Mutations in a minibinder against hyaluronan and proteoglycan link protein 4

The target was the Ig-like C2-type domain of human hyaluronan and proteoglycan link protein 4.

Target sequence: SVVVQTAPGQVVSHRGGTIVLPCRYHYEAAAHGHDGVRLKWTKVVDPLAFTDVFVALGPQHRAFGSYRGRAELQGDGPGDASLVLRNVTLQDYGRYECEVTNELEDDAGMVKLDLE

Starting binder sequence: MSEAEARRRREWLRRMLRRHIARNARYLDPDDVRHLERLVERIDDLDALRFYMAFLLAMDPTLWFGVESEEERIAAARRKYEANRGALERLAQ

Predicted starting complex, target first:
Amino acid sequence: SVVVQTAPGQVVSHRGGTIVLPCRYHYEAAAHGHDGVRLKWTKVVDPLAFTDVFVALGPQHRAFGSYRGRAELQGDGPGDASLVLRNVTLQDYGRYECEVTNELEDDAGMVKLDLE
Amino acid sequence: MSEAEARRRREWLRRMLRRHIARNARYLDPDDVRHLERLVERIDDLDALRFYMAFLLAMDPTLWFGVESEEERIAAARRKYEANRGALERLAQ
């Protein structure tokens, strides 16, 4: 199985700042098909409303909408799906979901970005 | 793999399948979403559930990096679903 770990509580930032949305993951023993790990960040407005933020699959990645040019992964090593978000705007505040997936396993965690 | 372990694995896969269907619902006709949701409950074989998971992940238009148009990615995902509808139904035999 895979376990996703996000920071407890919330992260805060002032407008225009740069923040890290924390998301780490690890595969427990017996999880062997990990190549092609898919990392996906979305903003959740309510159970039925999602905004795509960022996806990555191996070396390939894409940021969406207003996040283009502002969102990138903190690192490229295994186990770290944390997202760096630059130039935070009022529309960025809210709840974000980090999802880590391969063909066999999936887990997700939530991070809240609040105004300072 | 024990029976208890297999049961736990199937329950995990069904939960993940429901999650991925919900995330892809905005790209699909509502009737197709309902069809996919019902298949989650009808498929019992572990390998069939794994195939279904692989299909849902492959259908996700956000992961088609070589296609720049969102409309084209969505259309291609719908075509992939239509082309595989019969195969998906056979998973639930």

None of these binders was made or assayed, so all structures and binding outcomes are computed predictions.

Trial 1 made the mutation F65L, which was predicted to bind worse than the starting design. In the binder's loop, F65 had rested against target strand residues V55, L57, Q60, H61 and R62, with a backbone hydrogen bond to R62. The leucine variant could not be placed reliably on the target. Leucine is also hydrophobic, so the loss suggests that this patch depends on the shape of the phenyl ring.

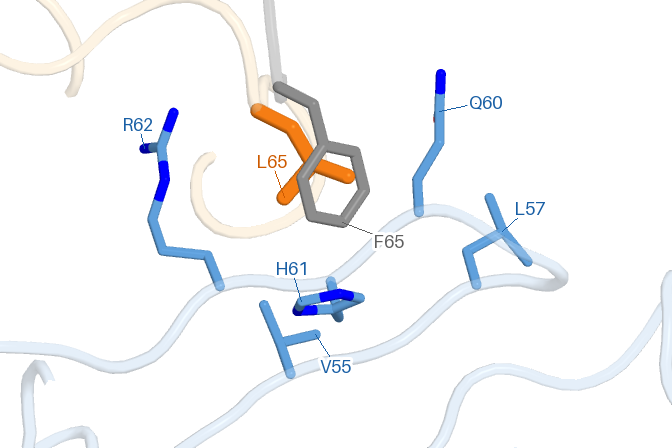
F65L beside target V55, L57, Q60, H61 and R62, with the old side chain in gray, the new one in orange and target residues in blue. The close-ups each come from a single predicted structure, whose polar contacts are dashed; the description keeps to bonds found in a majority of the models.

Trial 2, E68Q, scored about level with the start, which remained the running best. Binder loop residue E68 had no consistent partner, and the glutamine only grazed target R62. The negative charge apparently mattered little in this design.

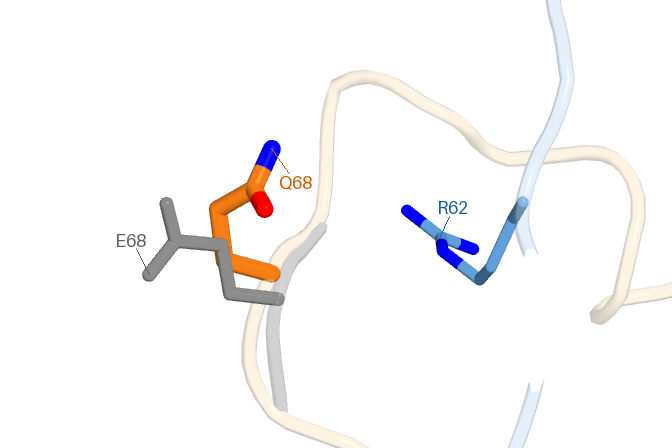
E68Q shown with target R62.

Trial 3 combined T62I/F65L and scored far below the running best. Binder T62, in the same loop as F65, had hydrogen bonded to target K40 and sat against target K40 and F64. No dependable binding mode emerged for the variant. The drop exceeded that of F65L alone, implying an added cost from isoleucine, which keeps threonine's branching but lacks its hydroxyl.

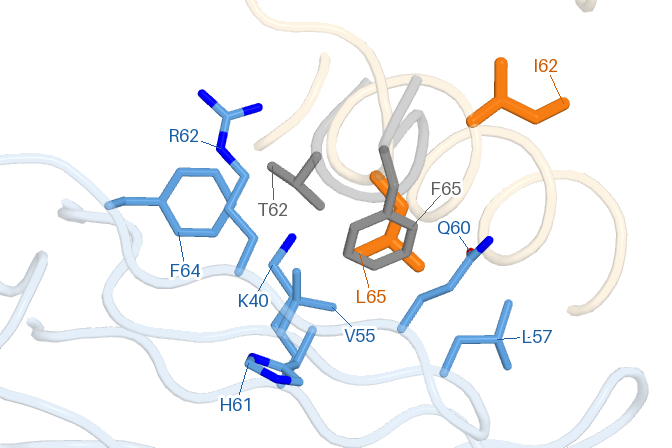
T62I and F65L with target K40, V55, L57, Q60, H61, R62 and F64.

In trial 4, T62N/E68Q was predicted to bind far worse, and its placement was uncertain. Since E68Q alone had been neutral, T62N was the likely cause. Asparagine can form hydrogen bonds, but it may not reproduce threonine's compact fit against target K40 and F64.

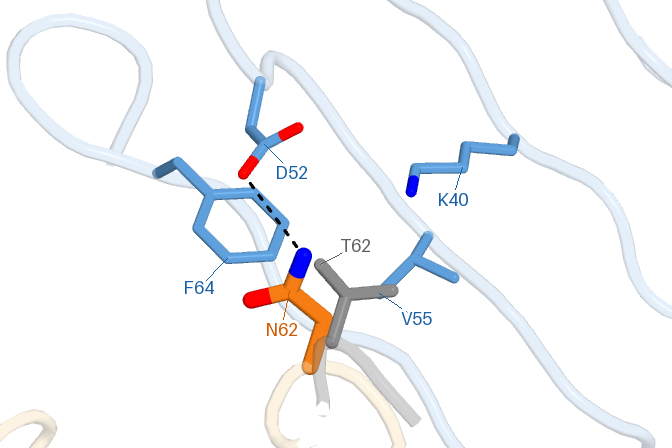
T62N with target K40, D52, V55 and F64.

Trial 5 put L57N into the binder's third helix, with essentially no change in predicted binding. The leucine had leaned on target T101, whereas the asparagine hydrogen bonded to target R38. Elsewhere, binder R23 settled against target E99, while binder R19 lost its salt bridge to E99 and the binder's loop lost some packing against target K40 and L57. Gains and losses may have cancelled, and the mutation was not kept.

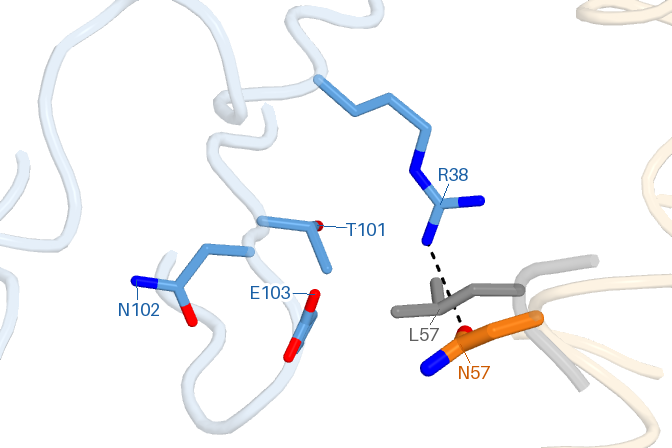
Binder mutation L57N with target R38, T101, N102 and E103.

Trial 6, D60P/T62D, scored far below the running best. Both loop residues had engaged target K40, D60 through a salt bridge and T62 through a hydrogen bond. Proline removes a charge and restricts the backbone, while aspartate replaces threonine's hydroxyl and methyl with a carboxylate. The variant gave no trustworthy complex, and the loss could not be assigned to either mutation.

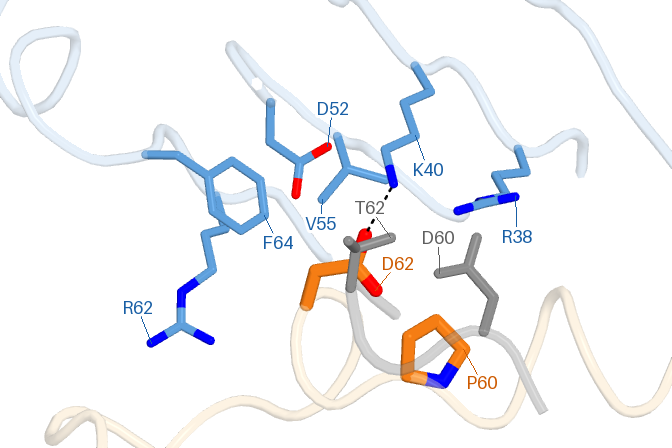
D60P and T62D with target R38, K40, D52, V55, R62 and F64.

Trial 7 introduced R23Y in the first helix and scored about the same as the running best. Binder R23 had formed salt bridges with target E97 and E99, hydrogen bonded to T42 and lain against T42 and F50. Tyrosine kept that packing, added contact with target K40 and hydrogen bonded to target K40 and D52. One polar network seemingly substituted for another, and the mutation was not carried forward.

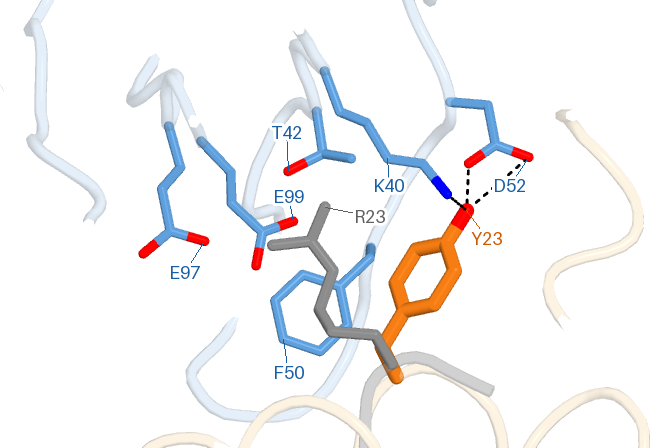
R23Y with target K40, T42, F50, D52, E97 and E99.

With F65S in trial 8, the design was predicted to bind far worse. Serine is small and polar, and presumably could not cover the surface around target V55 and L57 where the ring had lain. Its contacts could not be read because the binder's position was unresolved.

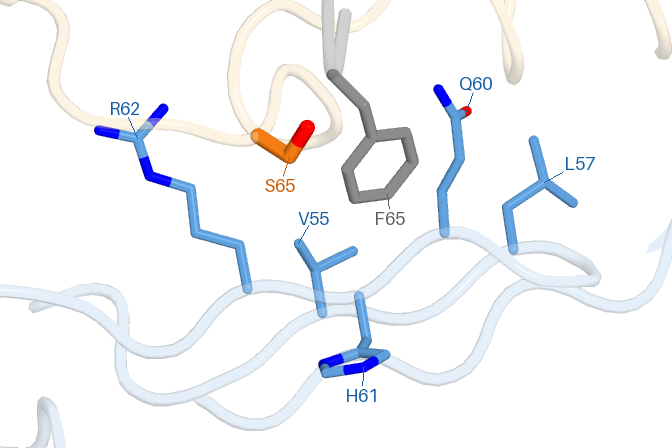
F65S with target V55, L57, Q60, H61 and R62.

Trial 9 tested T62E alone, and it scored far below the running best, with no reliable bound arrangement. An acid near target K40 might look attractive, but threonine had also fitted closely against target K40 and F64. The likely lesson is that size and geometry here outweigh complementary charge.

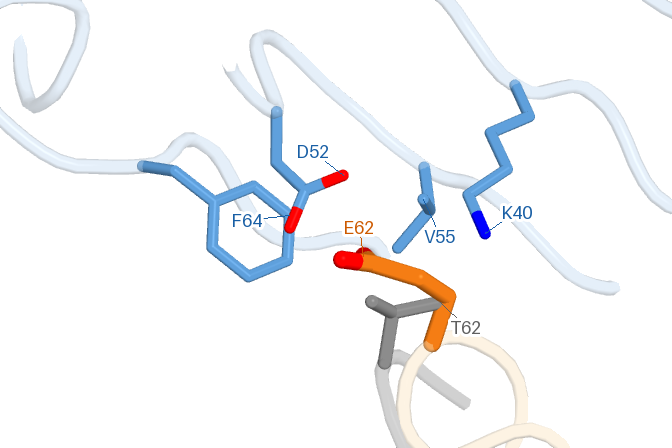
T62E, with the variant laid onto the earlier design's pose, beside target K40, D52, V55 and F64.

Trial 10, F65I/R73A, was predicted to bind far worse. Binder R73, in the fourth helix, had sat near the similarly charged target R62, so alanine removed a possible repulsion, while isoleucine took the flat ring out of the loop. The complex was too uncertain to interpret. Earlier results at position 65 made F65I the stronger suspect, although neither mutation was tested alone.

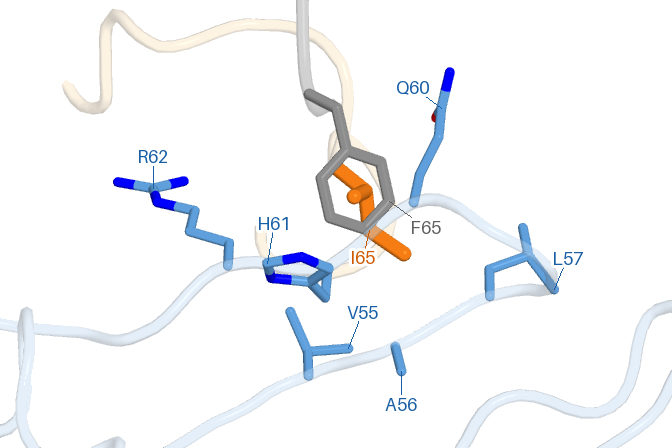
F65I with target V55, A56, L57, Q60, H61 and R62.

Trial 11 made R23K, which scored above the start and became the running best. Lysine retained the salt bridges to target E97 and E99 and the contact with F50, but let go of target T42. Binder R19 and A22 now also lay against target F50, although R19 lost its salt bridge to target E99. The shorter side chain may have let the first helix sit more snugly on F50 while preserving the charge pairing.

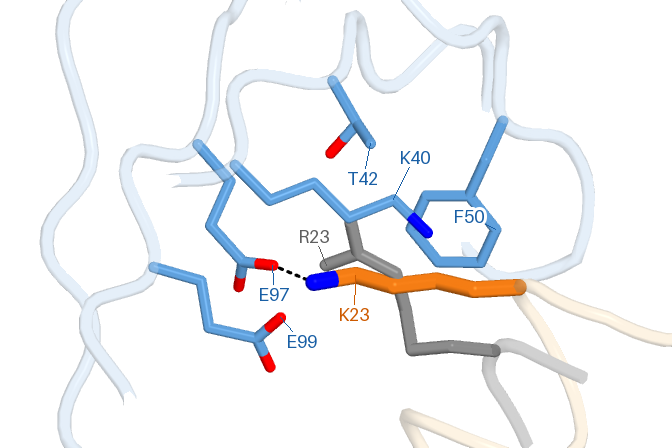
R23K with target K40, T42, F50, E97 and E99.

Trial 12 added F65Y to the R23K design and scored far below it. Tyrosine differs only by a hydroxyl, yet the variant had no well-defined place on the target. The patch formed by target V55, L57 and Q60 through R62 may lack either room or a hydrogen bonding partner for that group.

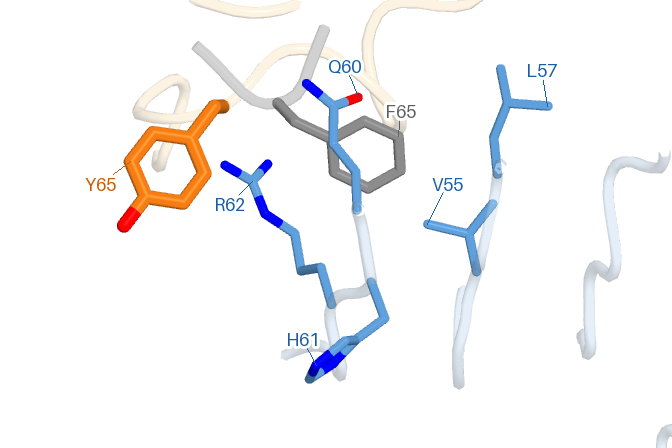
F65Y with target V55, L57, Q60, H61 and R62.

In trial 13, W12R/R50A was predicted to bind far better, and both mutations joined R23K in the running best. In the first helix, W12 had rested on target D106, whereas R12 had no lasting partner. In the third helix, R50 had made no consistent contact, and A50 just brushed target E103 and L104.

The gains appeared at neighboring positions: binder L13 reached target L104, and binder M16 spread onto L104 and E105. Meanwhile binder R19 lost its contacts with target F50 and E97, and binder H20 lost a hydrogen bond to target E99. Replacing bulky side chains may have let the helices close around the target loop carrying L104, but the two mutations' shares were not separated.

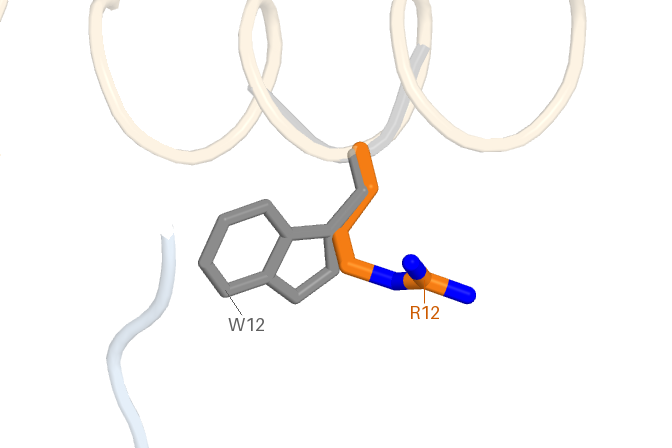
W12R, with the old binder laid onto the new pose and no target residue near enough to draw.

Trial 14, D60Y, scored far below the new running best. Binder D60 had by now formed salt bridges with target R38 and K40, and tyrosine made no stable contact in their place. Binder T62 also lost its hold on target K40 and F64. New contacts from binder R19 to target E97 and binder W64 to target V55 did not compensate. The aspartate probably both paired with the basic patch and positioned the adjoining loop.

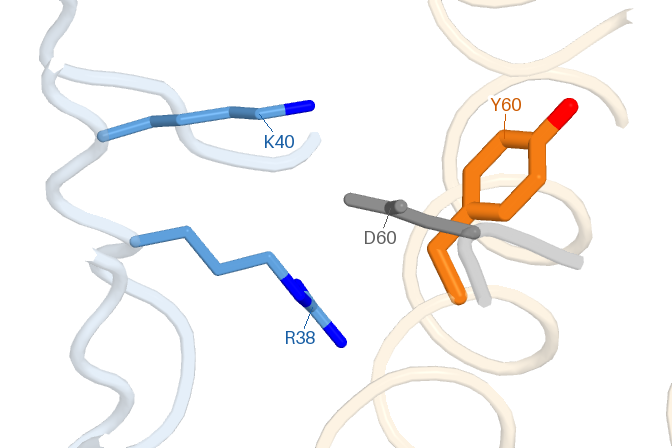
D60Y with target R38 and K40.

Trial 15 tried L63M in the loop, which left predicted binding about unchanged and was not kept. Leucine had touched target R38 and L57, and methionine touched target R38 and V55. Among other shifts, binder T62 gained a backbone hydrogen bond to target R62, while binder H20 lost its hydrogen bonds to target R38 and D106. Either hydrophobic side chain appeared adequate.

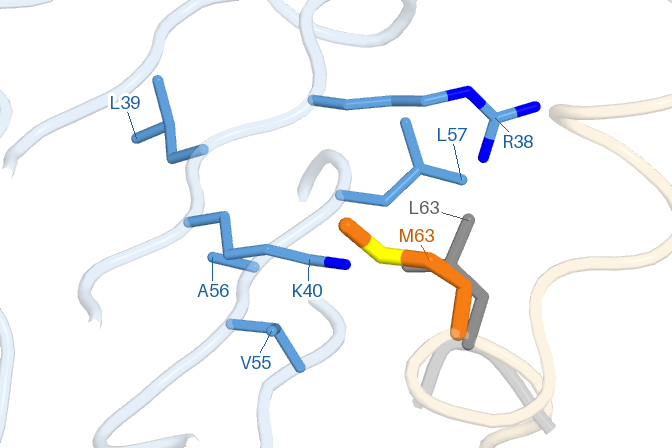
L63M with target R38, L39, K40, V55, A56 and L57.

Trial 16 placed A54G in the third helix and scored below the running best. Alanine had only skimmed target E103, and glycine had no regular contact. Binder L13 lost target L104 and binder H20 lost target R38 and T101, although binder R19, T62 and L63 gained contacts. Glycine favors helices less than alanine does, so a looser helix may explain the loss.

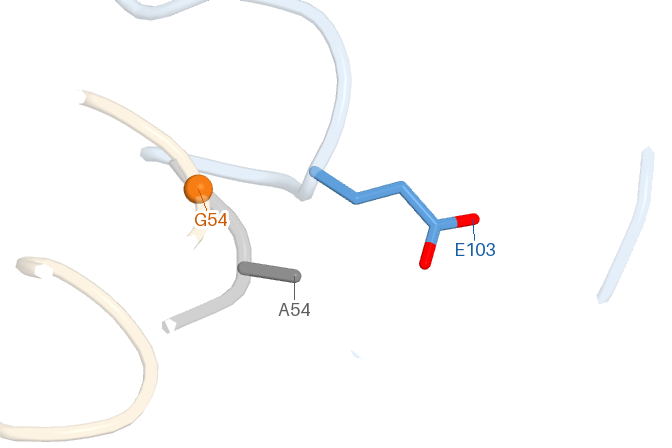
A54G shown with target E103.

For trial 17, F65H/E68W was predicted to bind far worse and could not be positioned with any certainty. Histidine put a smaller, more polar ring where phenylalanine had covered target V55 and L57. Tryptophan removed the salt bridge that binder E68 made with target R62 in this running best. Either could have contributed, though position 65 had already proved sensitive.

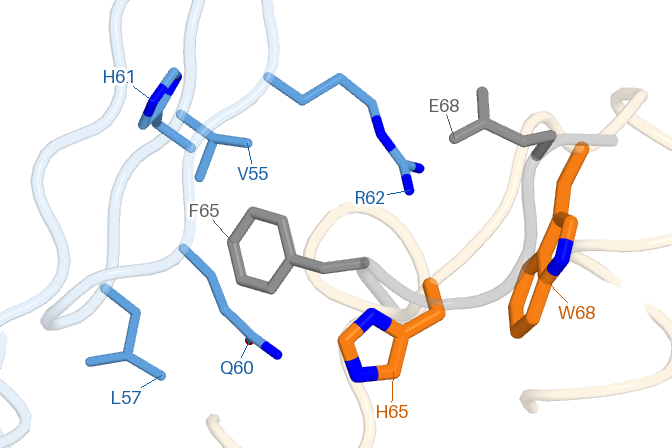
F65H and E68W with target V55, L57, Q60, H61 and R62.

Trial 18, W64F, scored above the running best and was carried forward. Both residues at this binder loop position made the same backbone hydrogen bond to target R62. The contacts did not explain why the smaller ring was favored.

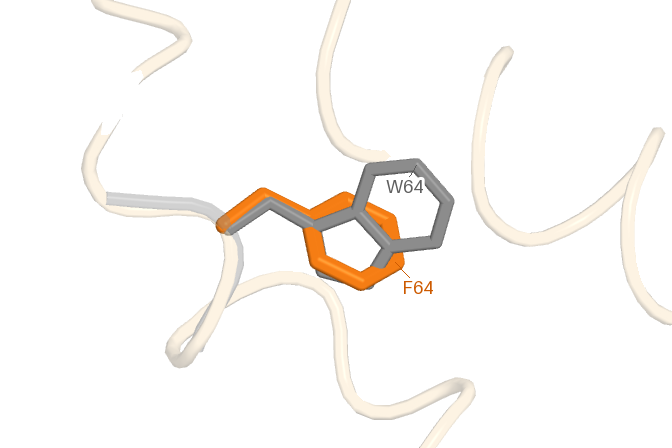
Binder mutation W64F, with no target residue close enough to be drawn.

Trial 19 paired R19K/Y27V in the first helix and scored about level with the running best, so neither was kept. Lysine preserved the arginine's salt bridge to target D106, while valine gave up the tyrosine's hydrogen bond to target D52. Binder L57 also lost contact with target E103, and binder R26 no longer sat near the positive target K40. Relief of that repulsion may have offset the losses.

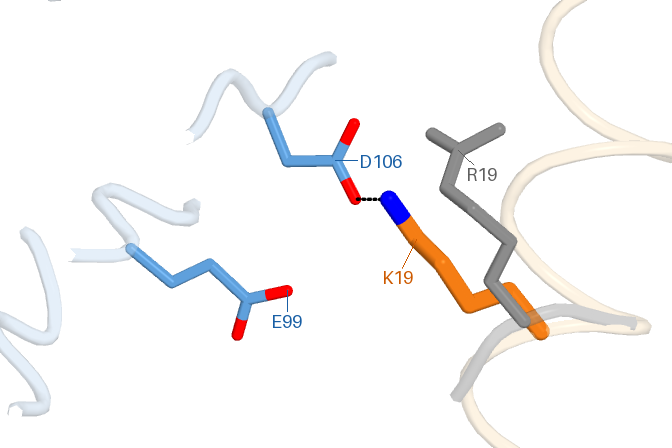
R19K with target E99 and D106.

The overall best was the design from trial 18, carrying W12R/R23K/R50A/W64F. It was predicted to bind far better than the start, and its interface was modelled with confidence.

Final binder sequence: MSEAEARRRRERLRRMLRRHIAKNARYLDPDDVRHLERLVERIDDLDALAFYMAFLLAMDPTLFFGVESEEERIAAARRKYEANRGALERLAQ

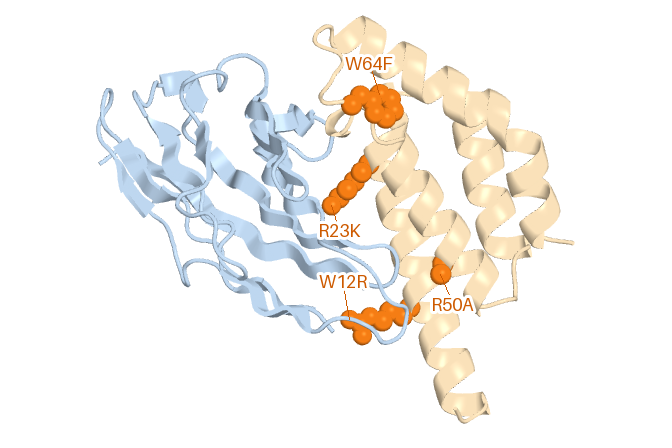
The whole final complex, with the target in pale blue, the binder in pale orange and side chains that differ from the start as orange spheres.

Above all, the predictions favored a binder loop closely matched to the target's strands. That meant aspartate at binder position 60 for target R38 and K40, threonine at 62 to hydrogen bond with target K40 and fit against V55 and F64, and phenylalanine at 65 to cover target V55, L57 and Q60 through R62. Every variant that altered one of these positions scored lower, even with a conservative substitution. Between them, binder position 63 accepted leucine or methionine, and position 64 favored phenylalanine over tryptophan.

On the helices, the predictions favored lysine at binder position 23 facing target E97 and E99, and hydrophobic L13 and M16 against target L104, contacts that appeared with the R12 and A50 pair. Binder positions 19, 27, 57 and 68 each tolerated a substitution without gain. The changes to avoid were aliphatic, polar or hydroxylated replacements for binder F65, larger or charged replacements for T62, a bulky neutral residue in place of D60, and glycine at position 54 of the third helix.